Replacements in a nanobody against a bacterial endoribonuclease

Target, a bacterial endoribonuclease or possibly one domain of it: MEIVNPPGWAKPLGYNNGVKATGTFLAVAGQVGWDKDSKLVGDDFVKQFAQALQNVVDVVKAAGGKAENIVRLAIFIGSKDEYNASLKALGPEYRRIMGKHFPAMTCLQVAGFVEAGAKVEIEGFAVL

Starting nanobody (VHH): QVQLQESGGGLVQAGGSLRLSCAVSGSVDKIYEMGWYRQAPGKQREFVASIDDDGDTEYRDSVKGRFTISRDNAKNTVYLQMNSLKPEDTAVYYCNAYWGEFILRPGEYAYWGQGTQVTVSS

Backbone model:
Amino acid sequence: MEIVNPPGWAKPLGYNNGVKATGTFLAVAGQVGWDKDSKLVGDDFVKQFAQALQNVVDVVKAAGGKAENIVRLAIFIGSKDEYNASLKALGPEYRRIMGKHFPAMTCLQVAGFVEAGAKVEIEGFAVL
Amino acid sequence: QVQLQESGGGLVQAGGSLRLSCAVSGSVDKIYEMGWYRQAPGKQREFVASIDDDGDTEYRDSVKGRFTISRDNAKNTVYLQMNSLKPEDTAVYYCNAYWGEFILRPGEYAYWGQGTQVTVSS
């Protein structure tokens, strides 16, 4: 796995501009902040984010990989204001789940989620 | 409130050495990463080196093997030992510090110093 940031660009923080890898491609379906029984872990944004991210990692683990195999995350949030207000709390949760691994990323506010009560949905791609 | 102060710049002959330092003062949360960038006149600011809170380092390819970054976490101070200096290393060197462990918006979580001039004569 190779991190790719164009020379002369500002150093990215909390993501990388590209990730290049060879191996078996694994697509991870979008994960909301629900448990193994498809029940949301409550209405708290940070708890839903952490659960959604853990679900992505758990799918990768089920395929024989680990968080470091994730090459891309797409993070969809319901509220930019809530996300920005939560960054201090999100940092420790991200590090607990992903360690120091920062794949290529997208983070976008969306109009809504199919799952009622969801505040975040995360999809990913890994290379094993 | 948070201030970064570089020191150690100056004029040096090619092949010489300089040691830059940068101290963070003021009230700040945990500093995740500290580093050095440089900017020559008319050019974009470019990455030089970084070191995180665990001591993991990154270097621009053109300085790898010649420059060494180090960090004193107790003093929130970062150092850049620059050896085998070349005229192409001439630039204003800026230190920076990033606080927070998960940042998708770098501009809100980065502190920058005022810069120190490094001039390498032929």

The site on the target takes in helix residues F49, Y83, N84, L87, K88, L90, G91, P92, Y94 and R95, strand residues M105 and C107, and loop residues K11, L13, G14, Y15, K100 and F102. Numbering runs sequentially along each chain and follows no antibody scheme. All structures and rankings here are computer predictions of binding, and nothing has been measured.

Every replacement is in the nanobody, and each mutant is compared with the baseline, the best design so far. The first baseline is the starting sequence, for which the model finds no reliable placement on the target.

W99L, in CDR3, ranks about the same as the start. The nanobody has no settled position with either tryptophan or leucine, so there are no contacts to interpret. The baseline keeps W99.

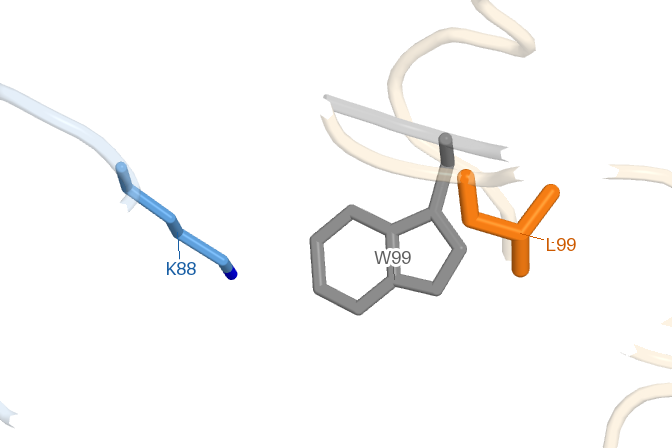
W99L near target K88, with the old side chain in gray, the new one in orange and target residues in blue. The close-ups each come from a single predicted structure, whose polar contacts are dashed; the description keeps to bonds found in a majority of the models.

L104Y, also in CDR3, ranks better and becomes the baseline. Where the leucine version has no dependable pose, Y104 lies against target Y15, M105 and C107, with a backbone hydrogen bond linking it to target Y83. A broad aromatic ring plausibly fits this patch of aromatic and sulfur-containing side chains more fully than leucine does, giving the loop an anchor.

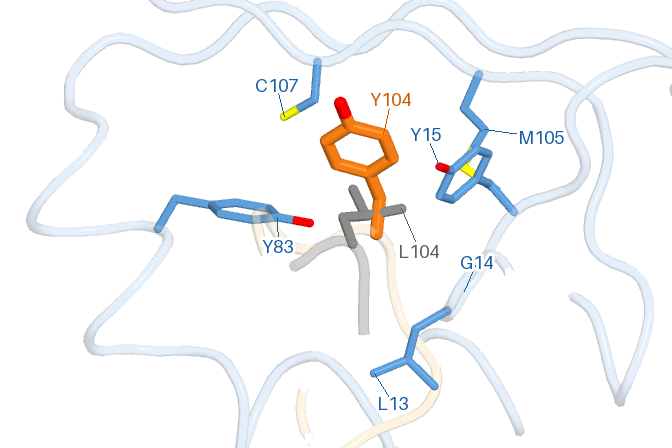
L104Y among target L13, G14, Y15, Y83, M105 and C107.

The CDR2 pair D53Q and D54Q ranks far worse. In the baseline, D53 forms a salt bridge with target R95, while D54 pairs with both R95 and target K100 and rests against that lysine. With glutamines, the model can no longer place the nanobody reliably. Glutamine is polar but uncharged, so the likely cause is lost attraction to these basic residues, though the share of each position is unknown. Both aspartates stay.

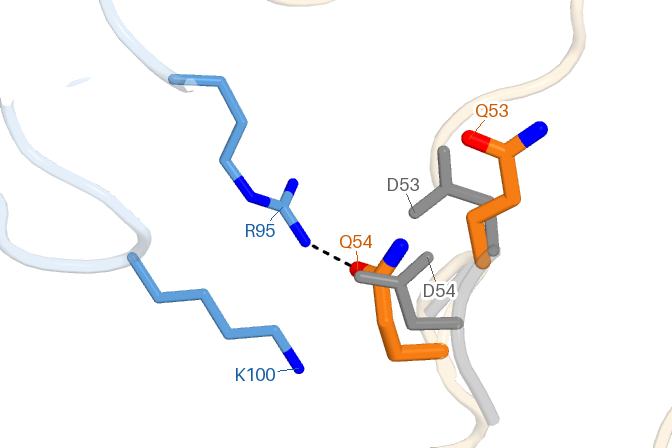
D53Q and D54Q beside target R95 and K100.

With W99D and G100V in CDR3, the mutant ranks far better, and both replacements are carried forward. Neither old residue holds a steady contact with the target. Now D99 makes a salt bridge with target K88, and V100 packs against the same lysine. This suits a side chain with a charged tip on a greasy stem. Nearby, binder E101 moves from target L87 and K88 to a salt bridge with R95, and framework F47 takes over from binder Y98 against target K11. The gain belongs to the pair, since neither replacement is tried alone.

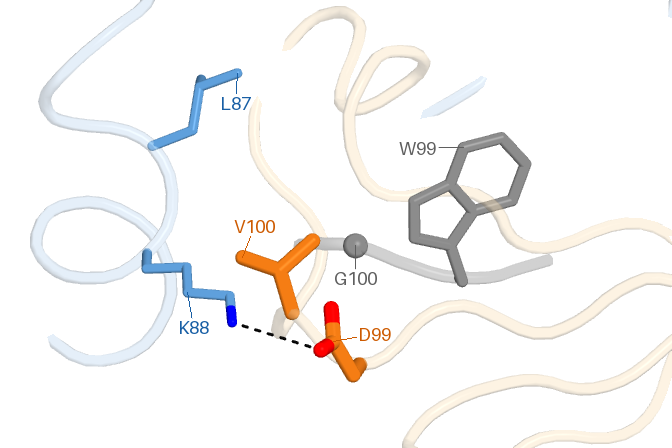
W99D and G100V next to target L87 and K88.

D53S in CDR2, combined with F102E and I103Y in CDR3, ranks far worse and is dropped. Serine gives up the salt bridge to target R95. Binder F102 had packed against target L13 and target F102, whereas glutamate only grazes the area. I103 had sat among target F49, L87, L90, G91 and Y94; tyrosine reaches Y83 but leaves L87 and G91. A new hydrogen bond from binder Y109 to the backbone of target N84 does not make up the difference. Lost charge pairing and poorer packing could both contribute.

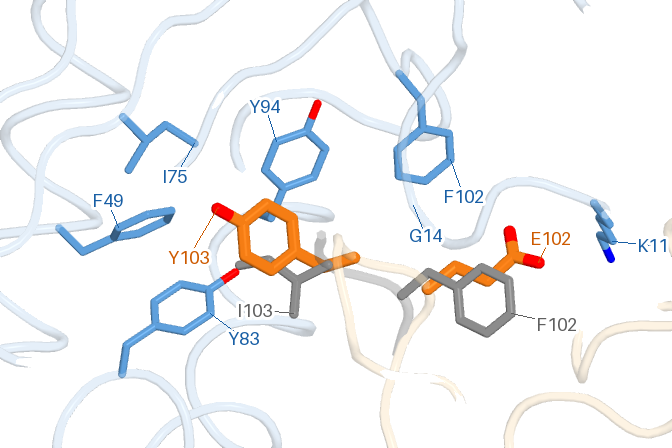
F102E and I103Y with target K11, G14, F49, Y83, Y94 and F102.

The mutant carrying D99G and Y109H, both in CDR3, ranks far worse. Glycine has no side chain to pair with target K88. Y109 had covered target L87 and K88, and the smaller histidine keeps only L87. Both replacements take something from the same lysine, which suggests that it is an important partner. The baseline stands.

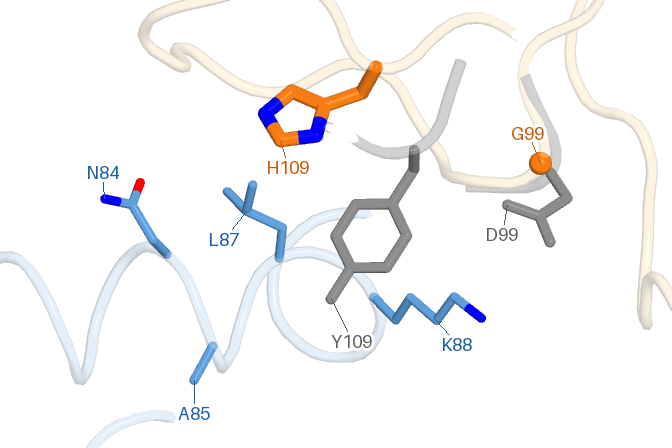
D99G and Y109H near target N84, A85, L87 and K88.

E58D in CDR2 together with Y104Q in CDR3 also ranks far worse and is set aside. D58 makes closer contact with target K11 than the glutamate did. Q104, however, merely brushes target Y15, Y83, M105 and C107, and the backbone hydrogen bond is gone. The loop rearranges, with binder F102 gaining target Y83, Y94 and M105 while binder E101 loses its packing on the helix. Removal of the ring is the likelier cause, given what Y104 achieves on its own, but it is not isolated here.

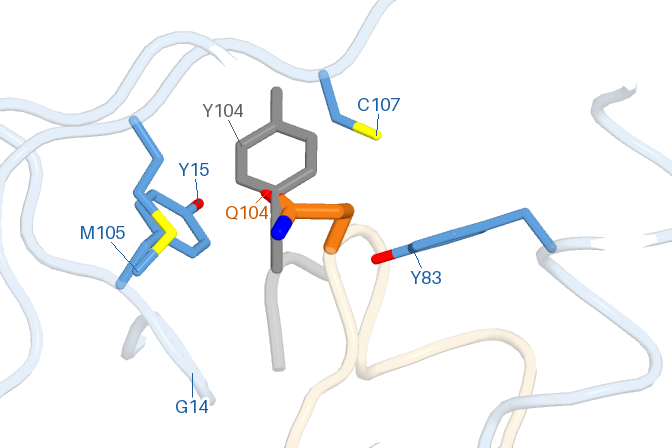
Y104Q with target G14, Y15, Y83, M105 and C107, the old binder overlaid on the new pose.

E33D, in CDR1, leaves the ranking essentially level. The shorter aspartate loses the salt bridge that E33 makes with target K11, and the one between binder D53 and target R95 also disappears. The contacts do not explain why this costs so little, although neither bridge seems essential in this setting. E33 remains for now.

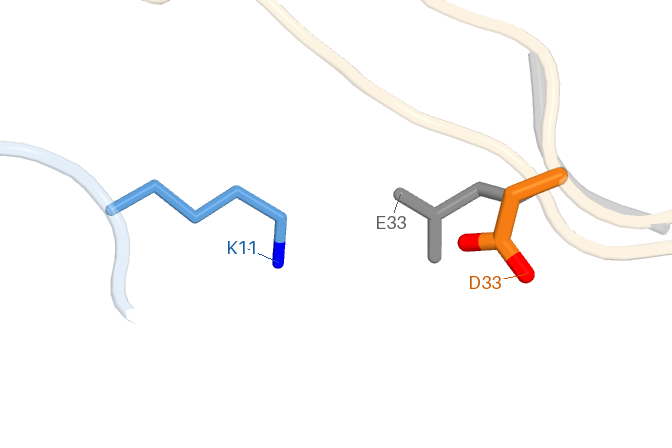
E33D beside target K11.

Y98S, R105N and Y109L, all in CDR3, together rank worse and are not kept. Serine loses the packing of Y98 on target L13. Asparagine preserves the main-chain hydrogen bond from position 105 to L13 but not the arginine's contact with target Y15. L109 only skims target L87, where tyrosine covered L87 and K88. Binder Y104 gains a main-chain hydrogen bond to target G14, but other CDR3 contacts fall away. Three smaller side chains probably bury less of the target.

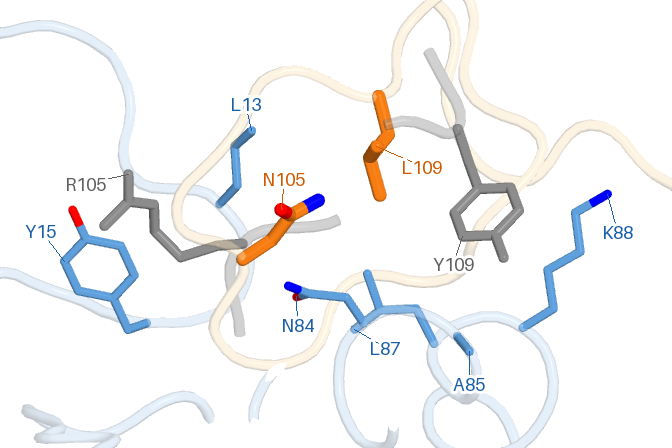
R105N and Y109L with target L13, Y15, N84, L87 and K88.

The CDR3 combination F102L and P106L ranks worse, so the baseline holds. Leucine at 102 still meets target L13 and target F102, while leucine at 106 has only a faint contact with L13, which the proline packed against. Binder V100 gains target L87 and binder Y109 loses K88. These are modest changes. Losing the proline's hold on the loop's shape may matter, as may a different fit at 102.

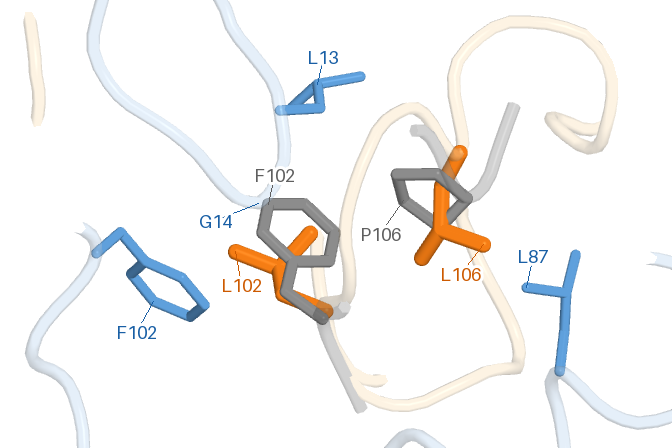
F102L and P106L near target L13, G14, L87 and F102.

D99L with Y104L, again in CDR3, ranks far worse and is discarded. L99 finds no steady partner in place of the salt bridge to target K88. L104 retains target Y15 and C107 but loses M105 and the backbone hydrogen bond to Y83, and binder residues 101 to 103 each shed a contact. Hydrophobic character alone appears to be a poor substitute for the charge and the ring, though their effects are mixed here.

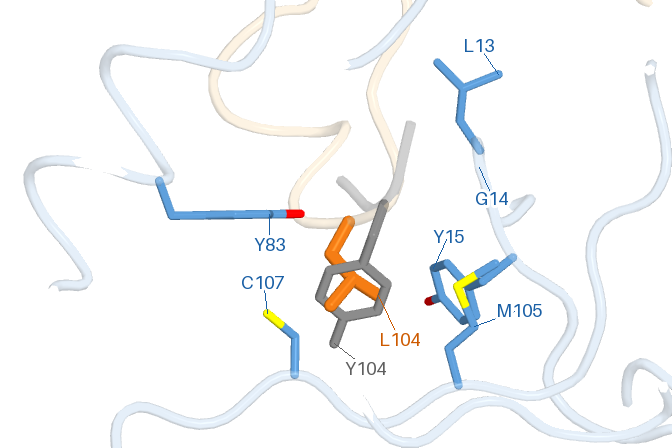
Y104L among target L13, G14, Y15, Y83, M105 and C107.

S50L, a single replacement in CDR2, ranks far worse. The serine's hydrogen bond to target K11 gives way to nonpolar packing, and binder E33 loses its salt bridge to that lysine. Farther off, binder P106 leaves target L13 and Y109 leaves K88. In this baseline, the bulkier leucine may disturb the polar setting of K11 and shift the nanobody. S50 is retained.

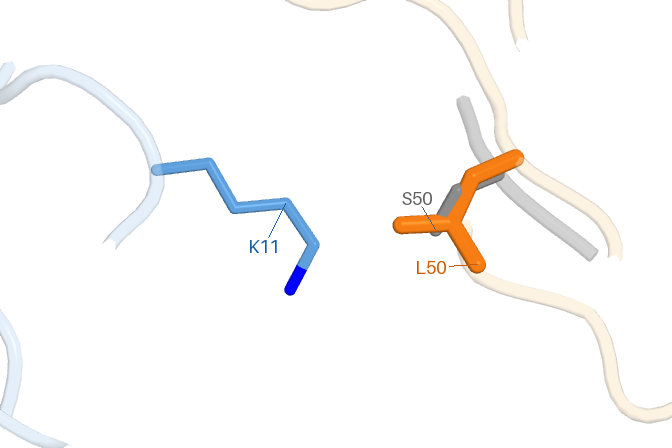
S50L beside target K11.

E101D and F102R in CDR3 rank better, giving a new baseline. D101 keeps the salt bridge to target R95 and the contact with G91, but no longer packs on P92 or R95. R102 lies against target F102, where its flat, positive end could interact favorably with the ring. Binder V100 gains target L87, while binder positions 98, 102, 105 and 106 all lose contacts with target L13. With so much lost, the contacts do not readily account for the improvement.

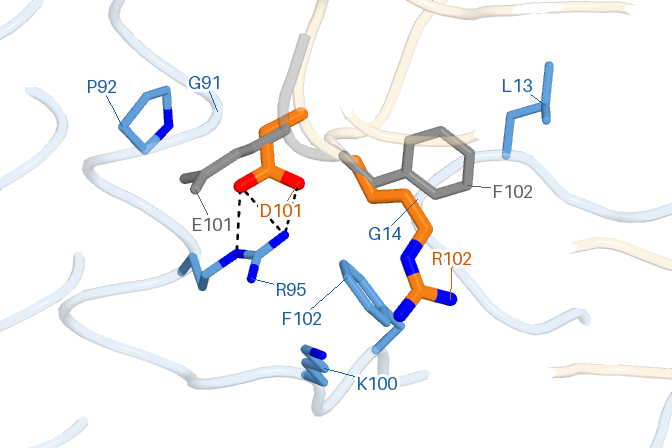
E101D and F102R with target L13, G91, P92, R95, K100 and F102.

Adding I103H and P106L in CDR3 makes the mutant rank far worse, and neither is adopted. I103 fits among target F49, L90, G91 and Y94. Histidine keeps only L90 of these, turning toward L87 and Y83 and hydrogen bonding to the latter. Position 106 has only marginal contacts before and after, and binder Y98 regains target L13. The likeliest problem is a polar ring leaving a hydrophobic pocket unfilled, although the missing proline may add to it.

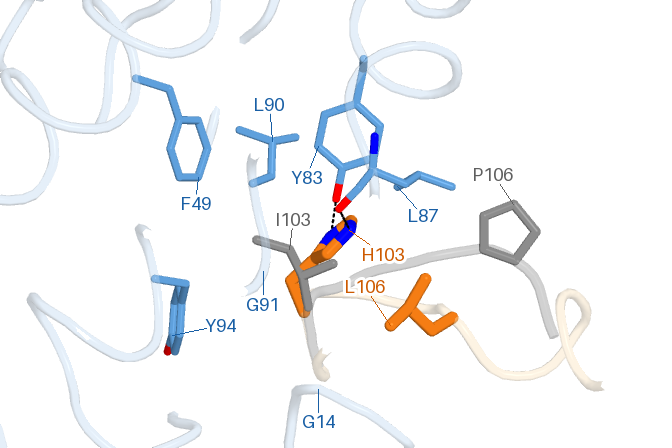
I103H and P106L with target F49, Y83, L87, L90, G91 and Y94.

E33D in CDR1, S50L in CDR2 and R105G in CDR3 together rank better, and all three enter the baseline. D33 again loses the salt bridge to target K11. S50 by now hardly reaches K11, and L50 only brushes K11 and L13. Glycine gives up the arginine's packing on target L87. The gains are elsewhere: binder Y98 and R102 pack on target L13, and I103 reaches L87. Glycine may let the loop settle more closely, but that is untested. S50L was costly when serine had a hydrogen bond to lose, so its effect seems to depend on its surroundings.

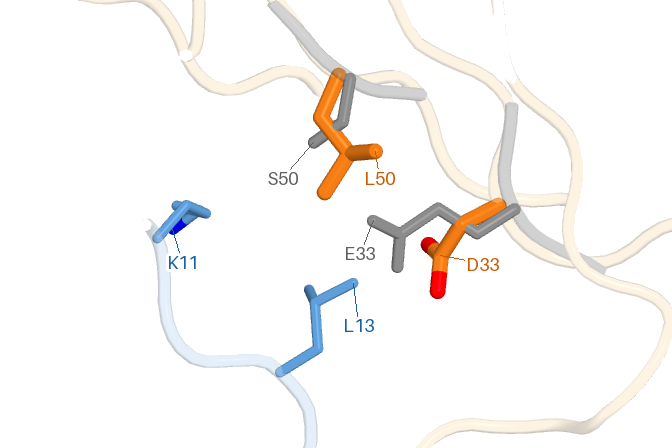
E33D and S50L near target K11 and L13.

R102I, alone in CDR3, ranks far worse and is not kept. Arginine packs on both target L13 and target F102, whereas isoleucine reaches only L13. Binder V100 and I103 also lose target L87, which new packing of D101 on target P92 and R95 does not offset. The short, branched side chain probably cannot reach the target's ring and seats the loop differently.

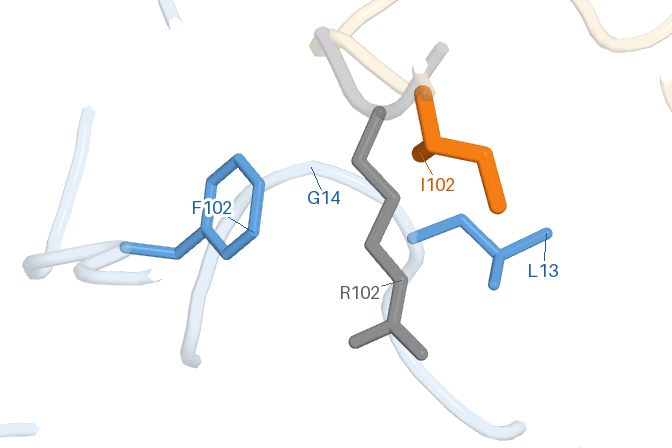
R102I with target L13, G14 and F102.

The best design carries E33D, S50L, W99D, G100V, E101D, F102R, L104Y and R105G. It ranks far better than the start in predicted binding, and its modelled interface is confident.

Final sequence: QVQLQESGGGLVQAGGSLRLSCAVSGSVDKIYDMGWYRQAPGKQREFVALIDDDGDTEYRDSVKGRFTISRDNAKNTVYLQMNSLKPEDTAVYYCNAYDVDRIYGPGEYAYWGQGTQVTVSS

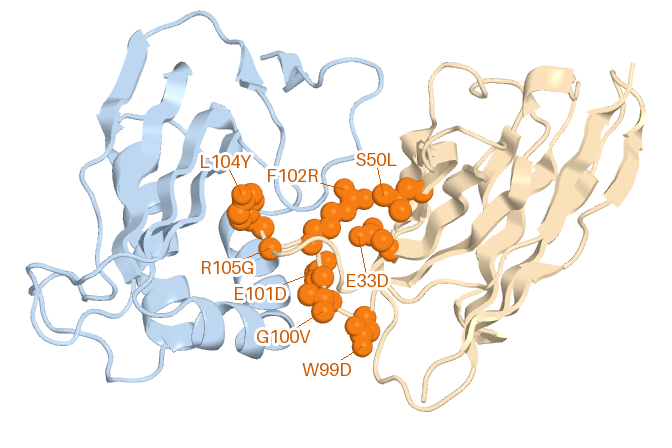
The final complex, with the target in pale blue, the nanobody in pale orange and side chains that differ from the start as orange spheres.

Against this target, the predictions favor a CDR3 that fills the hydrophobic surface, flanked by acidic residues. Binder 103 suits a compact aliphatic side chain, isoleucine, among target F49, L87, L90, G91 and Y94. Binder 104 suits tyrosine against target Y15, M105 and C107. At binder 102, arginine is preferred to isoleucine, apparently because it reaches target F102 as well as L13. Binder V100 covers target L87 and K88, and Y98 adds packing on L13.

The favored charge pattern pairs binder D99 with target K88, binder D53, D54 and D101 with target R95, and binder D52, D54 and D56 with target K100, although D52 and D56 are never varied. Binder E58 and F47 meet target K11, whose salt bridge to binder 33 appears dispensable.

The predictions argue against neutralizing binder 53 and 54 together or 99, putting polar rings at 103, removing the ring at 104, and replacing P106 with leucine, though most of this evidence comes from combined replacements. Bulk at binder 50 is best avoided where serine hydrogen bonds to target K11, and is tolerated only in a design where that bond is already gone and other residues change with it.